Client: The target is a DNA-binding transcriptional regulator of the ArsR family, from Thermomonosporaceae.

Target sequence: MPDQATGGPREAAQLGCGAAVEPPSEKLREFLKGLASEQRQQMLELFAGGVELTVGTVAERLGIGQSNASQQLALLRRGGLLTSRKDGKQVRYRVDTLAVERSLTELQNYLRTCCPPSDTGDG

Starting antibody Fv, each chain numbered sequentially: VH: QVQLQQPGAELVKPGASVRLSCKASGYGALLYPIYWVRQRPGQGLQSIGGIFLLMGITNFNERFKTKATLTVDKSSSIAYLQLNSLTSEDSAVYYCTRSEETPSGPGIAYWGQGTLVTVSA VL: DIQMTQTTSSLSASLGDRVTISCRASQDISGYLNWYQQKPDGTVKLLIYYADDLASGVSSRFSGSGSGTDYSLTIKNLEQEDIATYFCQQSYSGIKTFGGGTKLEIK

Folding the sequences together gives this model.
């Protein structure tokens, strides 16, 4: 979080307007929360190549129970990393490519505004 | 085709250890976990545990946590079950197994032929 | 570990009969229940997965049902080849467990 306009992002008056670093959106925050687990990162790797997997398959491959797998998959879905569809009595998950791309773009824009890249320590 | 090859028999003395092998062949041999199941004479099937290669972990049924160790040699696609401190109660057929992927999820569809372990004084 | 109970250890029936084998879980397993057939020679075959889905190549004479803690396997029009022991197995937890088995004999 910016501590203040003078200690963080430059004041808009110095740059010609009142711009300040905006906080991450709720969607971006949920995206980051979804990735903030080694187990969920390993879970995401199962979806490489765009495959669609059931809760049961995810649970088995990770060696965890169905309830735990379902809860973790729901966190990944809430974070926009996965999407799901109902298929009879099963729920199937896959990567939500468009939502991931939007979140990555937002994250990059946030960091560039907050923490611009620098070779010489510009401010 | 997935195939699980096991030796037919092992004869061991009480107190010793034995290491049972299970050679997996076919596509996806390292993608899915290998489960071990035993069957004592005249008894039902008992799950021992499984080795989960993607996570690099093992899970054991409670009664086997100190009795059994599971490993895999990835280069040869051989899974191993080591049993320690054998007693006559460990005399059984030991199966290695693997799941089949189905539209509704996995079920154990691939069974080795089993290794008969005999613990004899 | 989730306990799986098959209260009937053996059944006798006639060719052509319909039999039902029961299985109870110690907790709700949400349909994550498989059925296996073990022939007298020791070979094991998956029959039913996820409570009621028929495995590939398995005769439609077999069917599964149930939910929560109570499940059953039904075999219609019994044939000689159905002489076997039938096991239920939960796949709800990361640690699998089997029922004690039900041996089917044909008179």
């Amino acid at each position: 979080m910016p501590d203040q306009a003078t200690g963080g992002p430059r004041e808009a008056a110095q740059l010609g307007c009142g711009a300040a670093v905006e906080p991450p959106s709720e969607k971006l925050r949920e995206f980051l929360k979804g990735l903030a687990s080694e187990q969920r990162q390993q879970m995401l790797e199962l979806f490489a190549g765009g495959v669609e997997l059931t809760v049961g398959t995810v649970a088995e491959r990770l060696g965890i129970g169905q309830s735990n797998a379902s809860q973790q998959l729901a966190l990944l879905r809430r974070g926009g990393l996965l999407t799901s569809r109902k298929d009879g009595k099963q729920v199937r998950y896959r990567v939500d490519t468009l939502a991931v791309e939007r979140s990555l773009t937002e994250l990059q824009n946030y960091l560039r505004t907050c923490c611009p890249p620098s070779d010489t320590g510009d401010g | 085709q997935v195939q699980l090859q096991q030796p037919g028999a092992e004869l061991v003395k009480p107190g010793a250890s034995v290491r049972l092998s299970c050679k997996a062949s076919g596509y996806g041999a390292l993608l899915y976990p290998i489960y071990w199941v035993r069957q004592r004479p005249g008894q039902g099937l008992q799950s021992i545990g499984g080795i989960f290669l993607l996570m690099g972990i093992t899970n054991f049924n409670e009664r086997f946590k100190t009795k059994a160790t599971l490993t895999v040699d990835k280069s040869s696609s051989i899974a191993y079950l080591q049993l320690n401190s054998l007693t006559s109660e460990d005399s059984a057929v030991y199966y290695c197994t693997r799941s089949e992927e189905t539209p509704s999820g996995p079920g154990i569809a691939y069974w080795g032929q089993g290794t008969l372990v005999t613990v004899s004084a | 570990d989730i306990q799986m109970t098959q209260t009937t250890s053996s059944l006798s029936a006639s060719l052509g009969d319909r039999v039902t084998i029961s299985c109870r879980a110690s907790q709700d397993i949400s349909g994550y229940l498989n059925w296996y057939q073990q022939k007298p020679d020791g070979t094991v075959k998956l029959l039913i997965y996820y409570a009621d889905d028929l495995a590939s190549g398995v005769s439609s004479r077999f069917s599964g049902s149930g939910s929560g803690t109570d499940y059953s396997l039904t075999i219609k029009n019994l044939e000689q080849e159905d002489i076997a022991t039938y096991f239920c197995q939960q796949s709800y937890s990361g640690i699998k467990t089997f029922g004690g088995g039900t041996k089917l004999e044909i008179k």

Consultant: The structures and binding effects here may be plausible, but all are computed rather than measured.

Client: The first mutant is H:P103K, in CDR-H3. The backbone of H:Pro103 hydrogen-bonds to the target's Arg92. What happens?

Consultant: It ranks far worse than the starting design. No reliable binding pose emerges, so any explanation is tentative, but proline's rigidity may help shape the loop in this design.

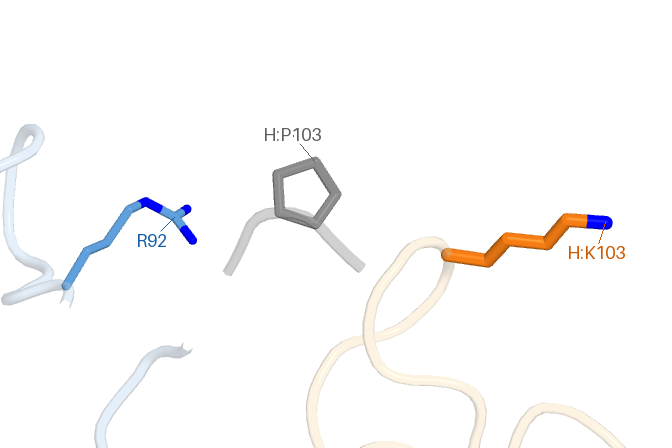
H:P103K overlaid on the earlier pose near Arg92, with the old side chain gray, the new one orange and target residues, which carry no chain prefix, blue. In every panel, a dashed line is a polar contact in that particular model; some don't hold up in repeat predictions, and the text doesn't count them.

Client: What about H:P33V, in CDR-H1? H:Pro33 rests against the target's Glu60.

Consultant: Predicted affinity is higher, making this the best design so far. H:Val33 touches both Glu60 and Arg61, and the pose shifts. H:Tyr32 lets go of Arg61, the H:Leu31 backbone hydrogen-bonds to it, and H:Phe52 moves from Glu60 onto Leu46 and Arg61. The branched valine probably helps the antibody settle against this helix.

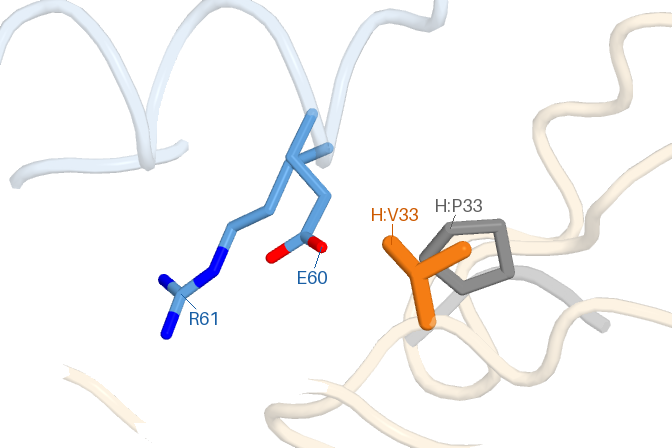
H:P33V with target residues Glu60 and Arg61.

Client: Building on that, take H:I57V/L:Y92V. In CDR-H2, H:Ile57 contacts Gln42 and Leu62. In CDR-L3, L:Tyr92 lies against Gln66 and shares a backbone hydrogen bond with it.

Consultant: Predicted binding is reduced, so neither mutation stays. H:Val57 still reaches Leu62 but not Gln42, while L:Val92 retains only the backbone bond. Lost packing is a plausible cause, though the two effects can't be separated.

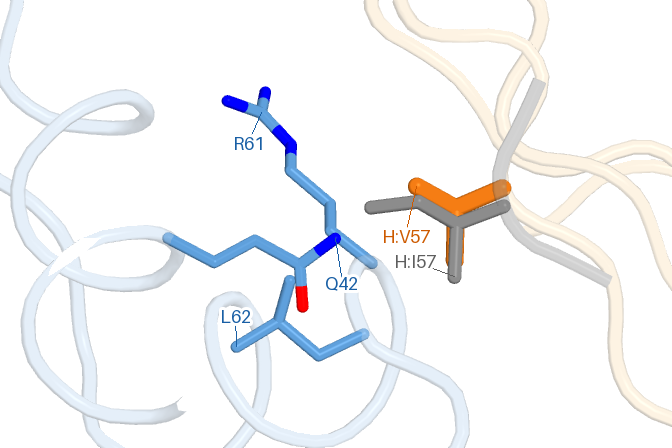
H:I57V with target residues Gln42, Arg61 and Leu62.

Client: And H:F52L, in CDR-H2? The H:Phe52 ring sits against Leu46 and Arg61.

Consultant: Predicted affinity is much lower. H:Leu52 keeps Arg61 but loses Leu46, and a new contact between H:Glu101 and Thr57 doesn't compensate. Leucine is hydrophobic too, so the ring's reach and flat face seem to matter. H:Phe52 stays.

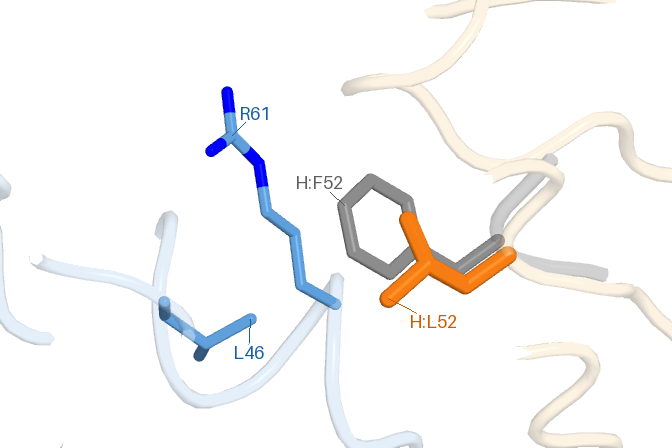
H:F52L with target residues Leu46 and Arg61.

Client: In CDR-L1, L:Tyr32 leans on Gln66. How does L:Y32N fare?

Consultant: It ranks worse than the best design so far and is dropped. L:Asn32 hydrogen-bonds to Gln66 instead of packing against it. That bond must compete with water, and may be worth less than the ring's broad contact.

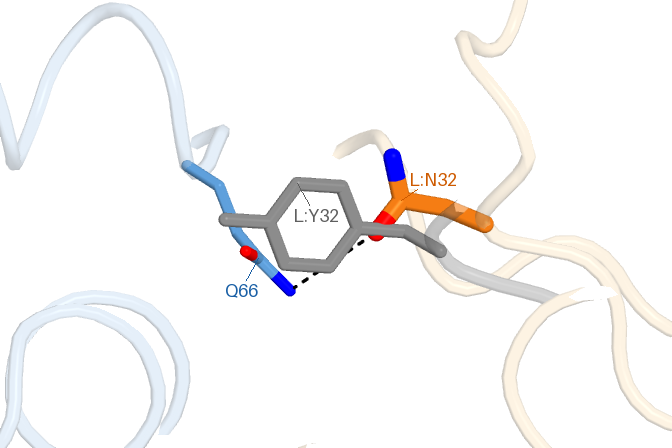
L:Y32N with target residue Gln66.

Client: What does H:F52Y do to the position that touches Leu46 and Arg61?

Consultant: It improves predicted binding and is carried forward. H:Tyr52 keeps both contacts, while L:Tyr92 picks up Ser67 and H:Pro106 loses Thr57. Keeping the ring likely preserves the fit, but these contacts don't clearly explain the gain.

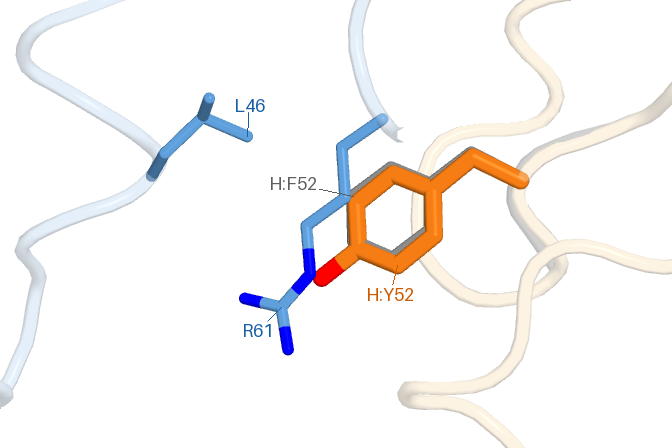
H:F52Y with target residues Leu46 and Arg61.

Client: Next is H:S99Y, in CDR-H3, where H:Ser99 hydrogen-bonds to Glu60.

Consultant: Predicted affinity is lower, so the serine remains. H:Tyr99 presses against Glu60 without the hydrogen bond, and H:Pro106 comes away from Gly56 and Glu60. H:Glu101 gains a contact with Thr54, and L:Lys96 a salt bridge to Glu60. Still, a small hydroxyl donor seems to suit this carboxylate better than a bulky ring.

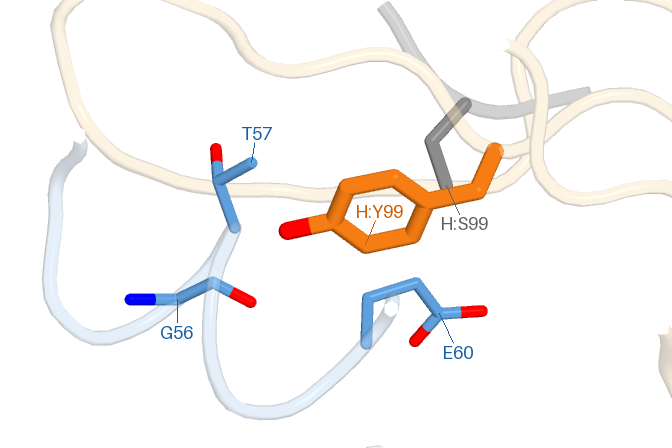
H:S99Y with target residues Gly56, Thr57 and Glu60.

Client: How about H:L31D/H:P103K? H:Leu31, in CDR-H1, now only grazes Arg61, and the H:Pro103 backbone now bonds to Gln90.

Consultant: The pair ranks better and becomes the best design so far. H:Asp31 hydrogen-bonds to Arg61 through its backbone, while H:Lys103 has no lasting contact. L:Lys96 forms a salt bridge with Glu60, L:Asp53 loses one with Lys89, and H:Pro106 leaves Gly56 and Glu60.

A negative charge near Arg61 may help, but neither mutation can take the credit alone. H:P103K ranked far worse in the starting design, so its effect may depend on the surrounding residues.

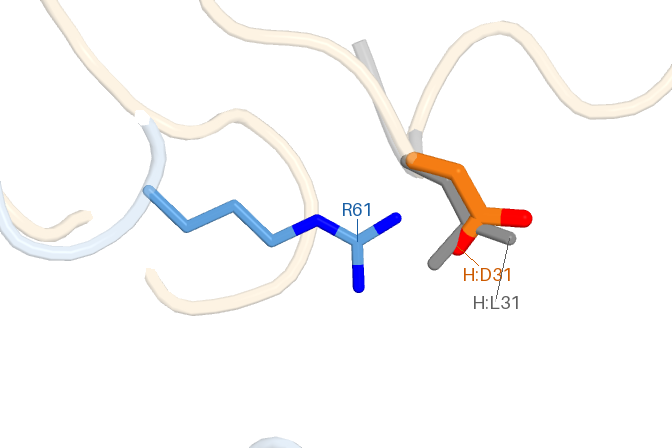
H:L31D with target residue Arg61.

Client: Now consider H:Y52R/L:Y92K. At this stage H:Tyr52 touches Leu46 and Arg61 and also hydrogen-bonds to Arg61. L:Tyr92 has its backbone bond to Gln66.

Consultant: Predicted binding is greatly reduced, and both are discarded. The mutant has no dependable pose. Replacing the ring with a positive charge beside Arg61 could be responsible, but the lysine may contribute too.

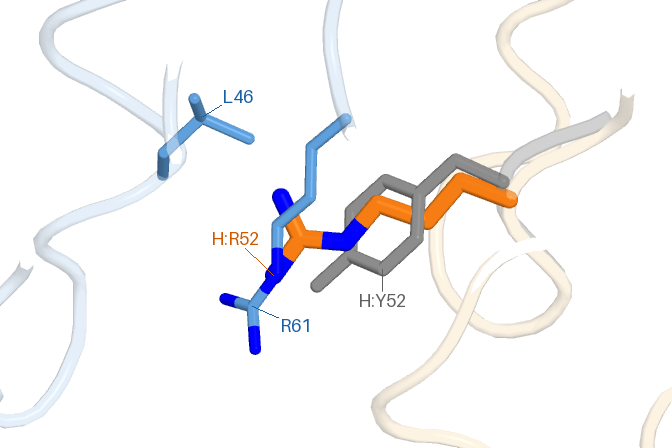
H:Y52R overlaid on the earlier pose, with target residues Leu46 and Arg61.

Client: What if H:Y52F removes just the hydroxyl from that ring on Leu46 and Arg61?

Consultant: Predicted binding is essentially unchanged, and we keep H:Tyr52. H:Phe52 packs against both residues, although the hydrogen bond to Arg61 goes, as does the one from H:Tyr35 to Glu60. The ring appears to do most of the work, and tyrosine's earlier advantage doesn't show in this setting.

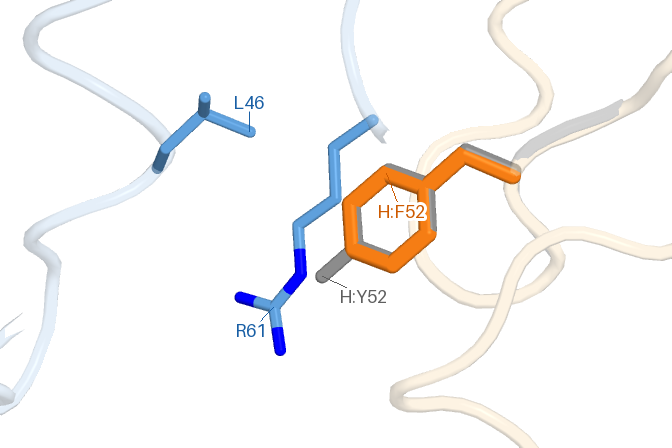
H:Y52F with target residues Leu46 and Arg61.

Client: And H:Y52D, which puts a negative charge where the tyrosine meets Leu46 and Arg61?

Consultant: That ranks far worse and is set aside. It can't be placed on the target with any confidence. Aspartate could in principle pair with arginine, but it is short, costly to bury and probably unable to cover Leu46.

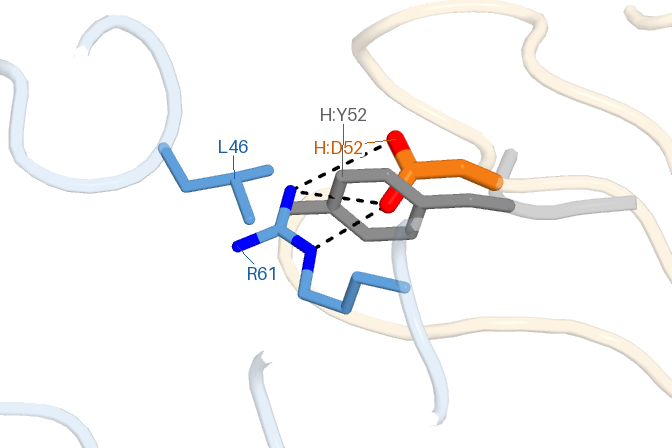
H:Y52D with target residues Leu46 and Arg61.

Client: H:Y52N offers a neutral amide in place of the same ring and its hydrogen bond. What follows?

Consultant: Much lower predicted affinity, so the tyrosine stays. H:Asn52 bonds to the Arg61 backbone but loses the ring's packing. H:Asp31 gives up its bond to Arg61, and H:Val33 leaves Glu60 and Arg61. H:Met55 gains Gln42 and Leu62, and H:Glu101 gains Thr57, apparently without making up for it. The ring may also hold neighboring CDR-H1 in position.

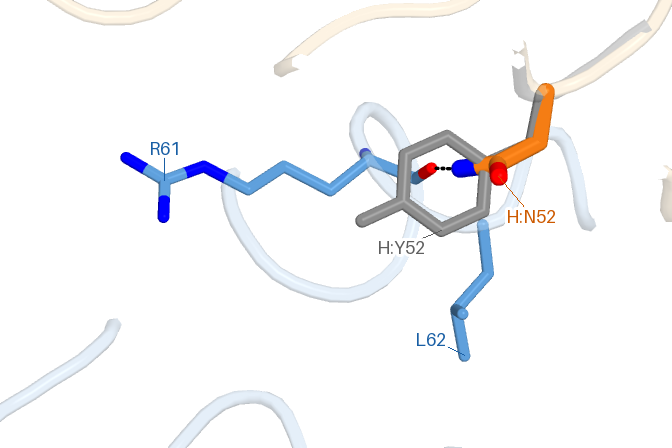
H:Y52N with target residues Arg61 and Leu62, the earlier binder overlaid on the new pose.

Client: Take H:G107V/L:Y92S. H:Gly107, in CDR-H3, has no consistent target contact, and L:Tyr92 bonds to Gln66 backbone to backbone.

Consultant: Predicted affinity is higher, and both join the best design so far. H:Val107 has no consistent contact either, and L:Ser92 preserves the backbone bond, which needs no ring. The backbones of H:Thr102 and H:Lys103 now bond to Gln90, and H:Pro106 regains Gly56. H:Met55 loses a contact with Glu45, and the salt bridge from L:Lys96 to Glu60 goes. Valine may restrict the loop to a useful shape, though neither mutation is tested alone.

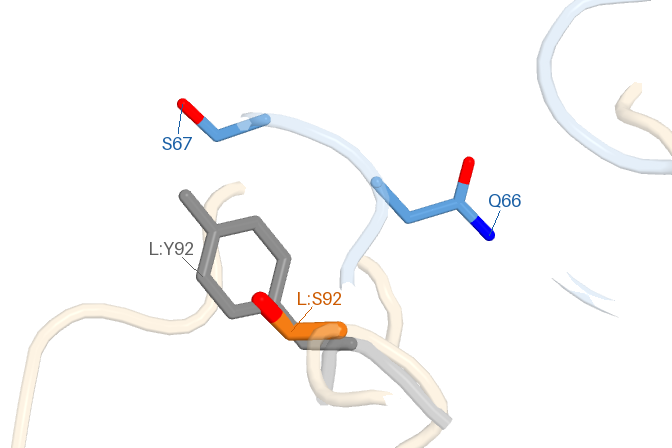
L:Y92S with target residues Gln66 and Ser67.

Client: What about restoring the original prolines with H:V33P/H:K103P? H:Val33 touches Glu60 and Arg61, and the H:Lys103 backbone bonds to Gln90.

Consultant: The mutant ranks far worse, so both reversions are dropped. H:Pro33 touches only Glu60, and the H:Pro103 backbone bonds to Arg92. H:Asp31 and H:Tyr52 lose their hydrogen bonds to Arg61, and H:Tyr52 slips from Leu46 to Gly63. H:Met55 picks up Leu62, and the H:Ser104 backbone bonds to Gln90. This resembles the starting arrangement and fits the earlier benefit of H:Val33, although position 103 could share the blame.

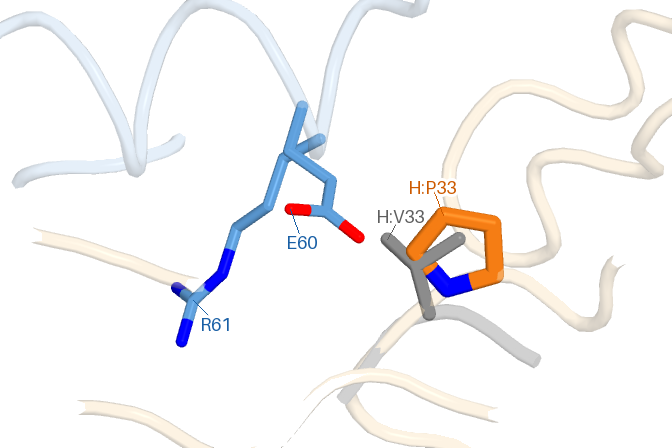
H:V33P with target residues Glu60 and Arg61.

Client: And H:I57E/H:E101D? H:Ile57 lies against Gln42 and Leu62, while H:Glu101, in CDR-H3, only brushes Thr54, Thr57 and Gln90.

Consultant: Predicted binding is sharply reduced, and neither is kept. H:Glu57 just skims Gln42 and Arg61, and the shorter H:Asp101 makes no stable contact. A charged side chain is probably a poor partner for Leu62, but the two mutations aren't separated.

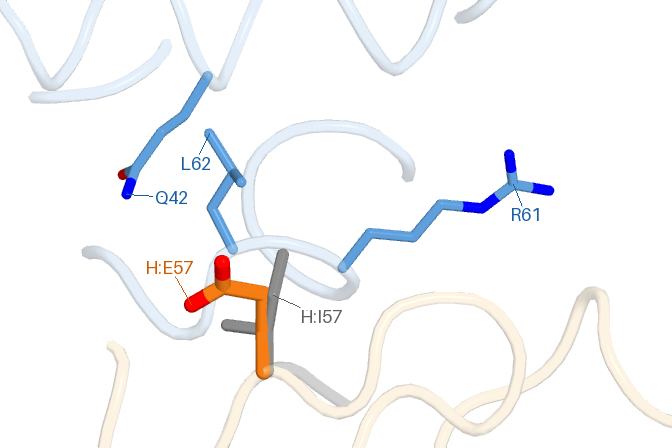
H:I57E with target residues Gln42, Arg61 and Leu62.

Client: Which design comes out best overall?

Consultant: The one carrying H:L31D/H:P33V/H:F52Y/H:P103K/H:G107V/L:Y92S. It ranks far better than the start, and its interface is predicted with confidence.

Its sequence is: VH: QVQLQQPGAELVKPGASVRLSCKASGYGALDYVIYWVRQRPGQGLQSIGGIYLLMGITNFNERFKTKATLTVDKSSSIAYLQLNSLTSEDSAVYYCTRSEETKSGPVIAYWGQGTLVTVSA VL: DIQMTQTTSSLSASLGDRVTISCRASQDISGYLNWYQQKPDGTVKLLIYYADDLASGVSSRFSGSGSGTDYSLTIKNLEQEDIATYFCQQSSSGIKTFGGGTKLEIK

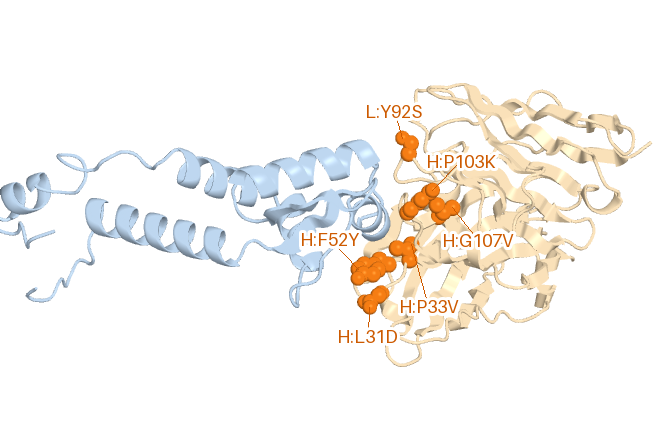
The whole final complex, with the target pale blue, the binder pale orange and side chains that differ from the start as orange spheres.

Client: So what does this target want from a binder?

Consultant: The predictions favor a close fit around Glu60 and Arg61. That means an aromatic ring, tyrosine or phenylalanine, at heavy position 52 to span Leu46 and Arg61, with H:Val33 alongside. Glu60 takes hydrogen bonds from H:Tyr35 and the small H:Ser99, while H:Ile57 supplies hydrophobic bulk against Gln42 and Leu62.

Gln66 favors the ring of L:Tyr32, and also bonds to the backbones of L:Ser91 and L:Ser92. Other modelled contacts run largely through backbone too, from H:Asp31 to Arg61 and from CDR-H3 to the strand at Gln90, so loop shape probably matters there. H:Pro106 against Gly56, Thr57 and Glu60, H:Asn59 at Gly63, and a salt bridge from L:Asp53 to Lys89 complete the interface.

The predictions argue against losing the rings at heavy 52 or light 32, restoring proline at heavy 33, or putting bulk at heavy 99. Less certainly, since those mutations came in pairs, they discourage shortening or charging heavy 57.